The target is small ribosomal subunit protein uS11 from Dictyoglomus turgidum.

Target sequence: MAKKKRTRGPKKEKRIVPVGVAHINSTFNNTIVTITDPEGNVLTWGSGGTAGFKGTKKGTPFAAQLAAEMAAKKAISEYGMKKVDVLVKGPGPGRETAIRALQAAGLEISLIKDVTPIPHNGCRPPRRRRV

Starting nanobody binder, numbered sequentially along the chain: EVQLVESGGGLVQAGGSLRLSCVASGISVEDSLLAWYRQPPGNERDWVATILLDETFYADSVKGRFTVSRDNAKNTLYLQMNSLEPEDTATYYCWDQDNKIWGQGTLVTVSS

Here is the predicted structure of the unmutated complex.
């Protein structure tokens, strides 16, 4: 780590964070989008629940779109964020939709990396059935 | 009204362990964006760790040594601190980011 970033005080102060990391965790039951500074301190977030959805509808692509839009708009307006690396995990149907929503909201995406954990014995995580 | 009450601070020797607690009222820790911050003597508050739903995040200086967790039945946030160093000496605060509420703080002193 080249420089330890000093953590700012509470959110109400205008702090400029032009580059950050978007963490997308997409499950069949919910999509959570969390935007952090480069050190991992959470700045803003959105989820299917904060977008107003309930139950398994929180995991739909539309809920994921709104979750990502909410997080991205706050990151831009409150922190002046310009670009993010995207770390995505989970098998949910909202993964790609959330990524596109970040870009559509105005964030430049520098990198997309799938960080989904790989099970030890080769078993795959639960997935939507293909039909 | 949201209230956060920290406890568990104290004096501990370097290499030791300590668990901090933050009891919440007026919110559900299960559904809240909660964090630990610390303020070393004479310095600004520094971010330590954050928990949000299934996600945890840690400052580089504490990764591998500290673990943030919660107990939904007790509506309590925890910070397990292992392998403590004198540089970890600070007042530790619980923070509810969405409601912008701090706890009162609990002092941790790590002697060399």
């Amino acid at each position: 780590m080249a420089k330890k970033k000093r953590t700012r005080g509470p959110k109400k102060e205008k702090r400029i964070v032009p580059v950050g990391v978007a963490h997308i965790n997409s499950t069949f039951n919910n999509t959570i989008v969390t935007i952090t500074d480069p050190e991992g301190n959470v700045l803003t977030w959105g989820s299917g629940g904060t977008a107003g959805f309930k139950g398994t509808k929180k995991g739909t692509p539309f809920a994921a779109q709104l979750a990502a839009e909410m997080a991205a708009k706050k990151a831009i307006s409150e922190y002046g964020m310009k670009k993010v690396d995207v770390l995505v995990k989970g098998p949910g149907p909202g993964r790609e939709t959330a990524i596109r929503a970040l870009q559509a909201a105005g964030l430049e995406i520098s990198l997309i990396k799938d960080v989904t954990p790989i099970p030890h014995n080769g078993c795959r995580p639960p997935r939507r059935r293909r039909v | 009204e949201v209230q956060l009450v920290e406890s568990g601070g104290g004096l501990v020797q370097a290499g030791g362990s300590l668990r901090l607690s933050c009891v919440a009222s007026g919110i559900s820790v299960e559904d809240s964006l909660l964090a630990w911050y610390r303020q070393p003597p004479g310095n600004e508050r520094d971010w330590v760790a954050t928990i949000l739903l299934d996600e945890t995040f840690y400052a580089d200086s504490v990764k591998g040594r500290f673990t943030v967790s919660r107990d939904n039945a007790k509506n309590t946030l925890y910070l397990q601190m292992n392998s403590l160093e004198p540089e970890d000496t600070a007042t530790y605060y619980c923070w509810d980011q969405d409601n912008k509420i701090w706890g009162q703080g609990t002092l941790v002193t790590v002697s060399s």

All structures and binding changes described here are computed predictions, unconfirmed by measurement.

## Variant 1: Leu53Ile

The binder with Leu53Ile in CDR2 is predicted to bind more weakly than the starting design. Isoleucine, like leucine, rests against target Ile32, but the pose shifts and binder Gln97 loses its hydrogen bond to the backbone of target Val42. Branching nearer the main chain may fit this site less well. Leu53 stays.

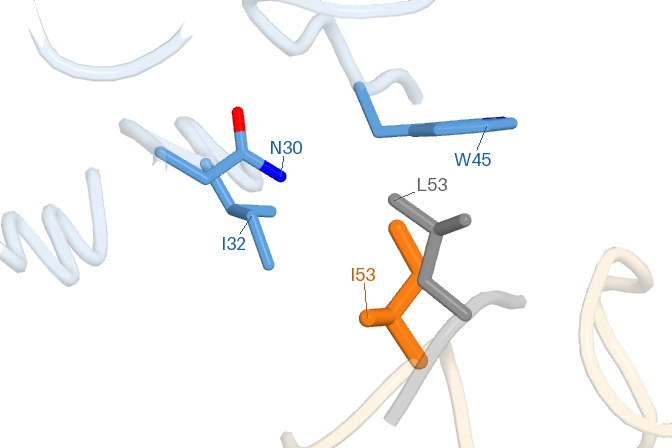
Leu53Ile is shown with the old side chain in gray, the new one in orange, and target Asn30, Ile32 and Trp45 in blue. Throughout, dashed lines are the polar contacts of just the one model drawn; the text goes by what most predictions agree on, which may be fewer bonds.

## Variant 2: Leu52Phe

Leu52Phe within CDR2 of the binder is predicted to strongly disfavor binding. Leucine lies against target Trp45, whereas the variant cannot be placed reliably on the target. The phenyl ring may be too bulky for the space beside the tryptophan, and it is not kept.

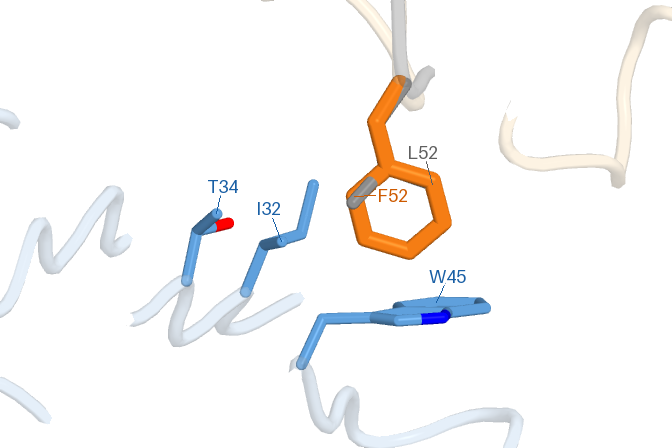
Leu52Phe is overlaid on the earlier pose, with target Ile32, Thr34 and Trp45.

## Variant 3: Gln97Tyr

In the predictions, the CDR3 variant Gln97Tyr looks like a large step backward. Glutamine hydrogen-bonds to the backbone of target Val42 and Leu43, and no dependable pose emerges with tyrosine. A rigid ring probably cannot reproduce the geometry of the flexible amide. Gln97 is retained.

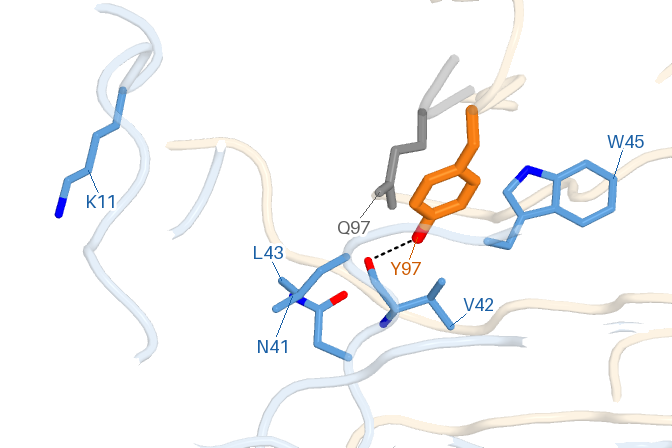
Gln97Tyr is shown with target Lys11, Asn41, Val42, Leu43 and Trp45.

## Variant 4: Leu52Val

Benchmarked against the best design so far, the Leu52Val variant ranks far higher for predicted binding. Valine preserves the CDR2 contact with target Trp45 while the pose shifts, costing binder Gln97 its bond to target Val42. Binder Leu53 now also reaches target Trp45, and binder Glu55 reaches target Ile32, so the shorter side chain may let the loop settle more closely. Leu52Val is carried forward.

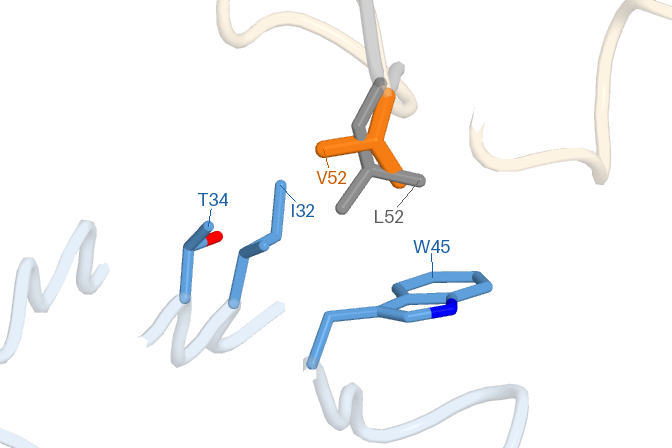
Leu52Val is shown with target Ile32, Thr34 and Trp45.

## Variant 5: Tyr58His

According to the structural model, Tyr58His in CDR2 greatly decreases binding relative to the Val52 design. Tyrosine only grazes target Glu39, and histidine, in a different pose, only brushes target Gly40 and Asn41. These marginal contacts do not explain the loss. Tyr58 stays.

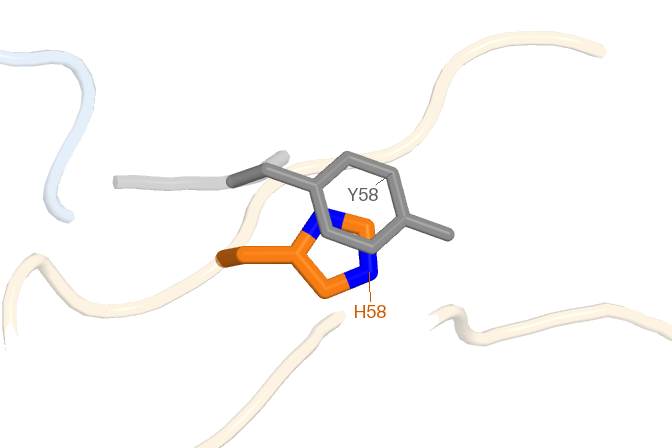
Tyr58His is shown with no target residue near enough to be drawn.

## Variant 6: Leu33Asn, Asp98Glu, Lys100Arg

Introducing Leu33Asn in CDR1 with Asp98Glu and Lys100Arg in CDR3 is expected to lower binding sharply. Asparagine keeps leucine's contact with target Trp45 but loses target Val42. Binder Glu98 preserves aspartate's hydrogen bond to that tryptophan, and neither residue at position 100 engages the target steadily. The lost hydrophobic contact is a plausible cause, although the effects cannot be separated. The variant is dropped.

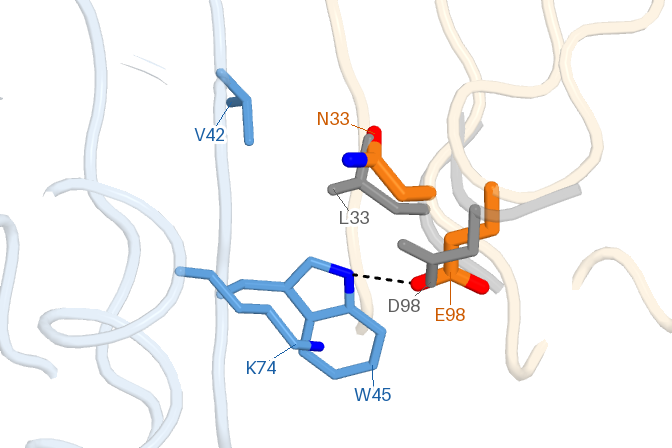
Leu33Asn and Asp98Glu are shown with target Val42, Trp45 and Lys74.

## Variant 7: Leu53Arg

The binder with Leu53Arg is predicted to bind far more weakly than the best design so far. Leucine touches target Ile32 and Trp45, while arginine, in a shifted pose, keeps only Ile32 and approaches target Lys58. Repulsion between the positive charges probably compounds the reduced packing, and the substitution is not kept.

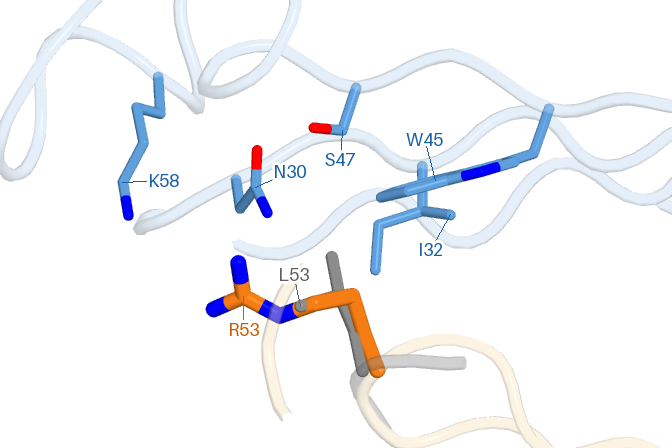
Leu53Arg is shown with target Asn30, Ile32, Trp45, Ser47 and Lys58.

## Variant 8: Phe57Asn

Phe57Asn within CDR2 is computed to strongly disfavor binding. The phenyl ring covers target His23, Thr34, Thr36 and Val42, and without it the binder's placement becomes uncertain. A small polar amide is unlikely to cover this broad patch, so Phe57 remains.

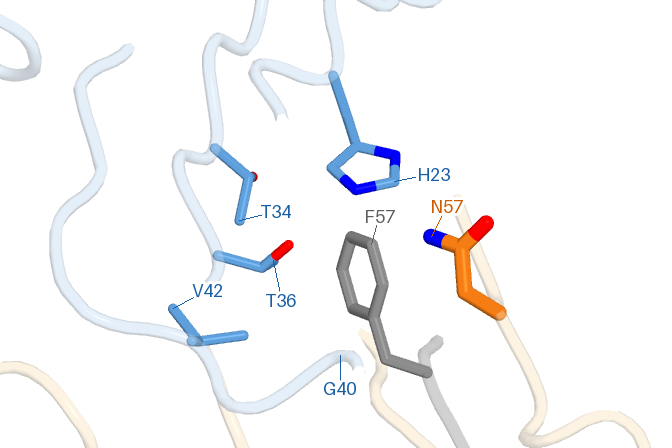
Phe57Asn is shown with target His23, Thr34, Thr36, Gly40 and Val42.

## Variant 9: Leu33Thr

As modelled, the CDR1 variant Leu33Thr looks like a major step backward. Threonine still touches target Trp45 and adds a hydrogen bond to it, but no longer reaches target Val42. This single substitution suggests that the new bond cannot replace a hydrophobic bridge between the two residues. Leu33 is retained.

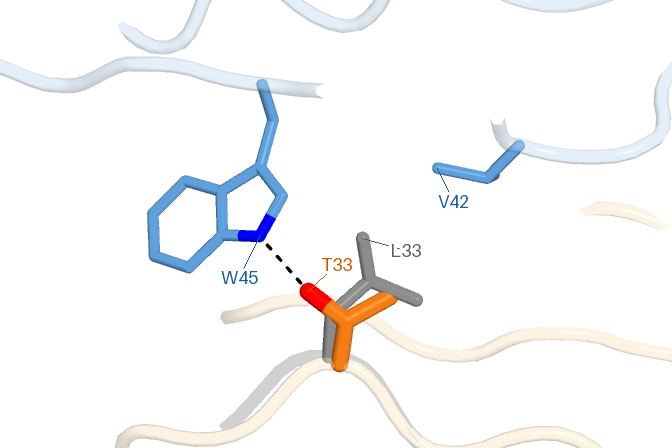
Leu33Thr is shown with target Val42 and Trp45.

## Variant 10: Glu30Ser, Leu33Ala, Val52Phe

Against the best design so far, the variant with Glu30Ser and Leu33Ala in CDR1 and Val52Phe in CDR2 ranks far lower for predicted binding. Binder Glu30 has no persistent target contact, but Leu33 and Val52 both meet target Trp45. No reliable pose is found, possibly because alanine leaves a gap while phenylalanine crowds the tryptophan. None of these substitutions is kept.

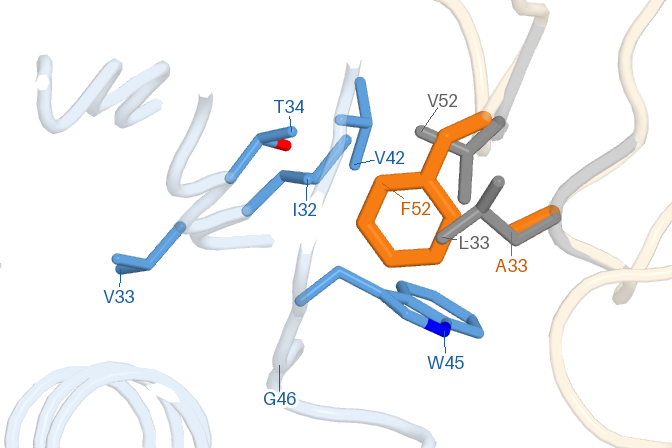
Val52Phe and Leu33Ala are overlaid on the earlier pose, with target residues including Ile32, Thr34, Val42 and Trp45.

## Variant 11: Val52Thr, Leu53Val, Gln97Met

According to the model, Val52Thr, Leu53Val and Gln97Met together greatly decrease binding. The original CDR2 pair covers target Ile32 and Trp45, and binder Gln97 bonds to the backbone of target Leu43. The variant has no well-defined pose and is dropped. Added polarity at position 52, shorter reach at 53 and loss of the amide at 97 could each contribute.

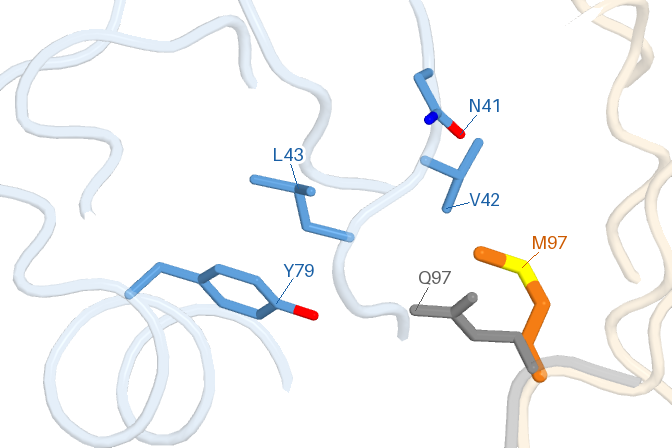
Gln97Met is overlaid on the earlier pose, with target Asn41, Val42, Leu43 and Tyr79.

## Variant 12: Leu33Val, Val52His, Glu55Tyr

Introducing Leu33Val, Val52His and Glu55Tyr is expected to lower binding substantially. Binder Glu55, in CDR2, touches target Asn25 and Ile32, hydrogen-bonds to the former and forms a salt bridge with target Lys89. Tyrosine removes that charge, while the other substitutions alter the nonpolar neighbors of target Trp45. With no trustworthy pose, the cause is unresolved, and the variant is set aside.

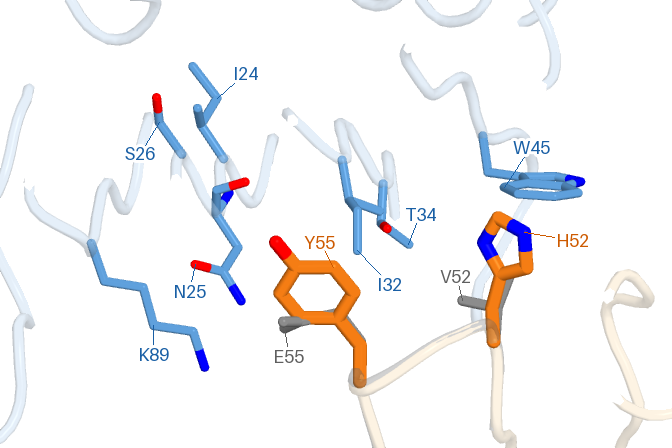
Glu55Tyr and Val52His are overlaid on the earlier pose, with target residues including Asn25, Ile32, Trp45 and Lys89.

## Variant 13: Asp31Phe, Leu33Met, Tyr58Lys

The binder with Asp31Phe, Leu33Met and Tyr58Lys is predicted to bind more weakly than the best design so far. In CDR1, position 31 only skims target Trp45 before and after, and methionine keeps leucine's contacts with target Val42 and Trp45. Position 58 loses its faint contact with target Glu39. Such small differences do not explain the decline. The variant is not kept.

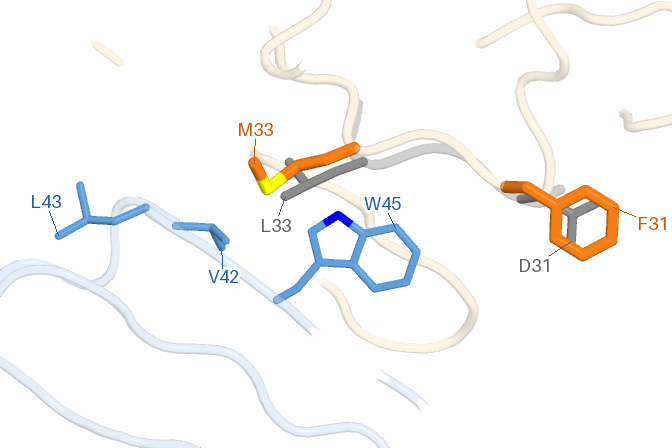
Leu33Met and Asp31Phe are shown with target Val42, Leu43 and Trp45.

## Variant 14: Val52Ile

Val52Ile within CDR2 is predicted to strongly disfavor binding. The side chain moves from target Trp45 to target Ile32 as the pose shifts. Binder Leu33 loses target Val42, and target Trp45 loses both its contact with binder Leu53 and its hydrogen bond to binder Asp98. One extra carbon appears enough to unsettle the surrounding interface, so Val52 stays.

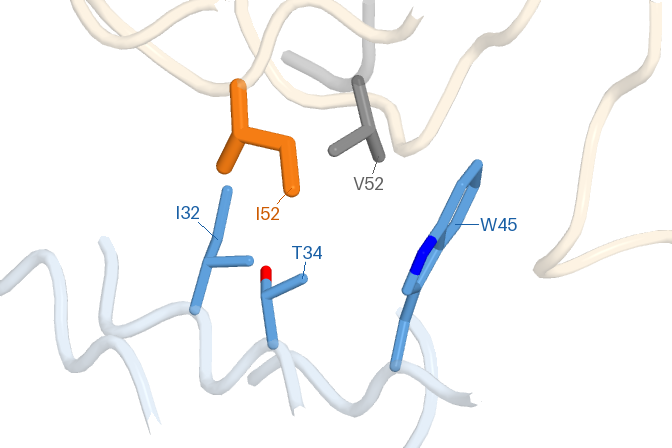
Val52Ile is shown with target Ile32, Thr34 and Trp45.

## Variant 15: Val52Ile, Glu55Asp, Asp98Leu

In the predictions, combining Val52Ile, Glu55Asp and Asp98Leu looks like a large step backward. The binder cannot be positioned with confidence. Isoleucine is already unfavorable alone, the shorter aspartate may not reach target Asn25 and Lys89, and leucine's side chain cannot hydrogen-bond to target Trp45. Their separate shares are unknown, and none is retained.

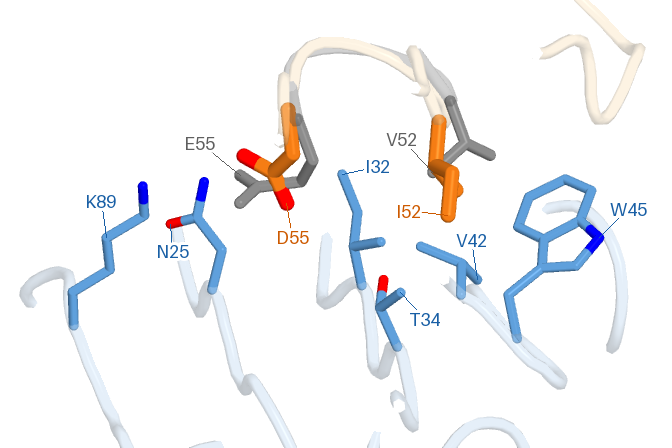
Glu55Asp and Val52Ile are overlaid on the earlier pose, with target residues including Asn25, Ile32, Trp45 and Lys89.

## Variant 16: Leu53Gln, Glu55Leu, Asp98Lys

Benchmarked against the best design so far, the variant with Leu53Gln, Glu55Leu and Asp98Lys ranks higher for predicted binding. Binder Gln53 still lies against target Ile32 and Trp45, and adds hydrogen bonds to target Asn30 and Ser47. Binder Leu55 stays in contact with target Asn25 and Ile32, but gives up the hydrogen bond to Asn25 and the salt bridge to target Lys89. Position 98 loses its bond to target Trp45 and has no stable partner.

The new hydrogen bonds and a more hydrophobic neighbor for target Ile32 may outweigh these losses, although no substitution can be credited alone. All three are carried forward.

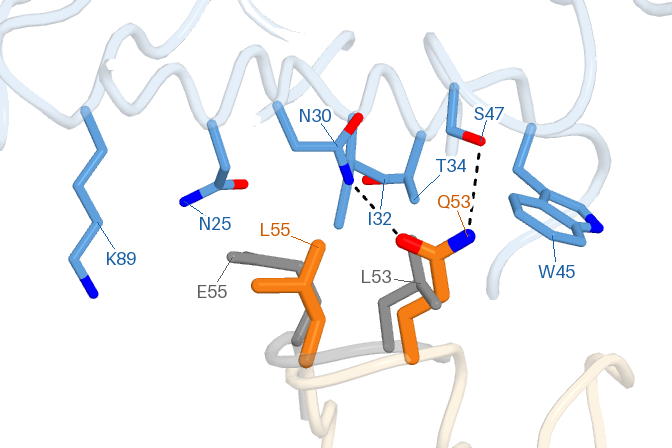
Leu53Gln and Glu55Leu are shown with target residues including Asn25, Asn30, Ile32, Trp45, Ser47 and Lys89.

## Variant 17: Asp31Asn, Leu55His, Gln97Asn

According to the model, Asp31Asn, Leu55His and Gln97Asn together greatly decrease binding relative to the best design so far. No convincing pose results. Binder Asp31 has only a glancing contact with target Trp45 to lose, but histidine may fit poorly against target Asn25 and Ile32, and the shorter amide at 97 may miss the backbone of target Leu43. The variant is dropped.

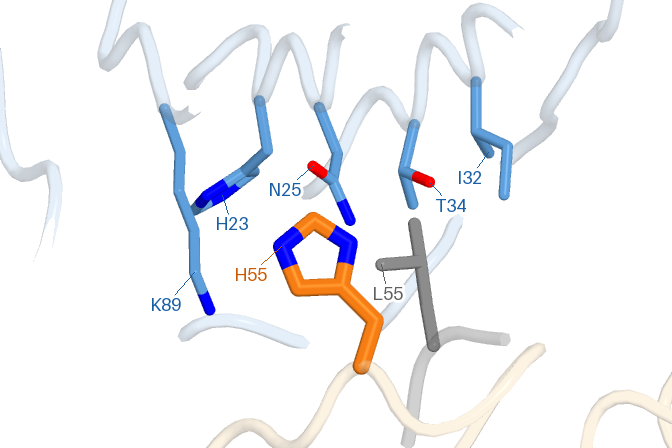
Leu55His is shown with target His23, Asn25, Ile32, Thr34 and Lys89.

## Final design

The best design overall is variant 16, which carries Leu52Val, Leu53Gln, Glu55Leu and Asp98Lys. It is predicted to bind far better than the starting design, and its interface is modelled with confidence.

Final sequence: EVQLVESGGGLVQAGGSLRLSCVASGISVEDSLLAWYRQPPGNERDWVATIVQDLTFYADSVKGRFTVSRDNAKNTLYLQMNSLEPEDTATYYCWDQKNKIWGQGTLVTVSS

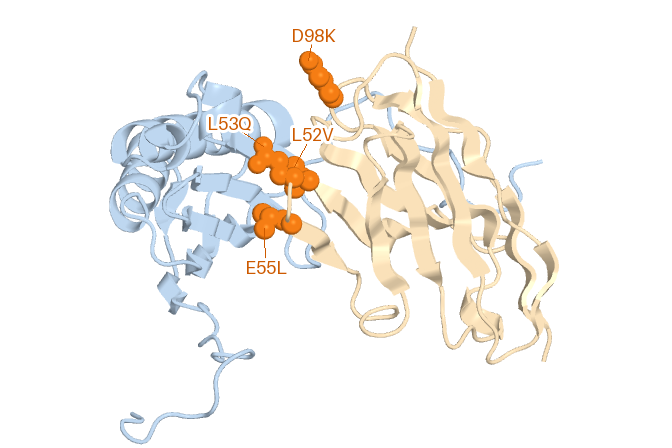
The final complex is shown with the target in pale blue, the binder in pale orange and side chains that differ from the start as orange spheres.

## What the target wants from a binder

The predictions favor closely fitted, mostly hydrophobic side chains over target Ile32, Val42 and Trp45. On the binder, this means a leucine at 33 long enough to span target Val42 and Trp45, a compact valine at 52, and a phenylalanine at 57 over target His23, Thr34, Thr36 and Val42. Glutamine at 53, which both packs and hydrogen-bonds, and leucine at 55 are favored in combination with Lys98.

Around this core, binder Gln97 supplies an amide to the backbone of target Leu43, and framework Tyr37 and Trp47 hydrogen-bond to target Asn41. Binder Thr50 and Trp102 touch target Val42 and Pro10, respectively. Of these supporting positions, only 97 is tested. The salt bridge to target Lys89 and the hydrogen bond from binder position 98 appear dispensable in the final combination.

The predictions argue against side chains larger than valine at binder position 52, short polar residues at 33 or 57, isoleucine or a positive charge at 53, and replacing Gln97. They also favor keeping Tyr58, for reasons its target contacts do not reveal.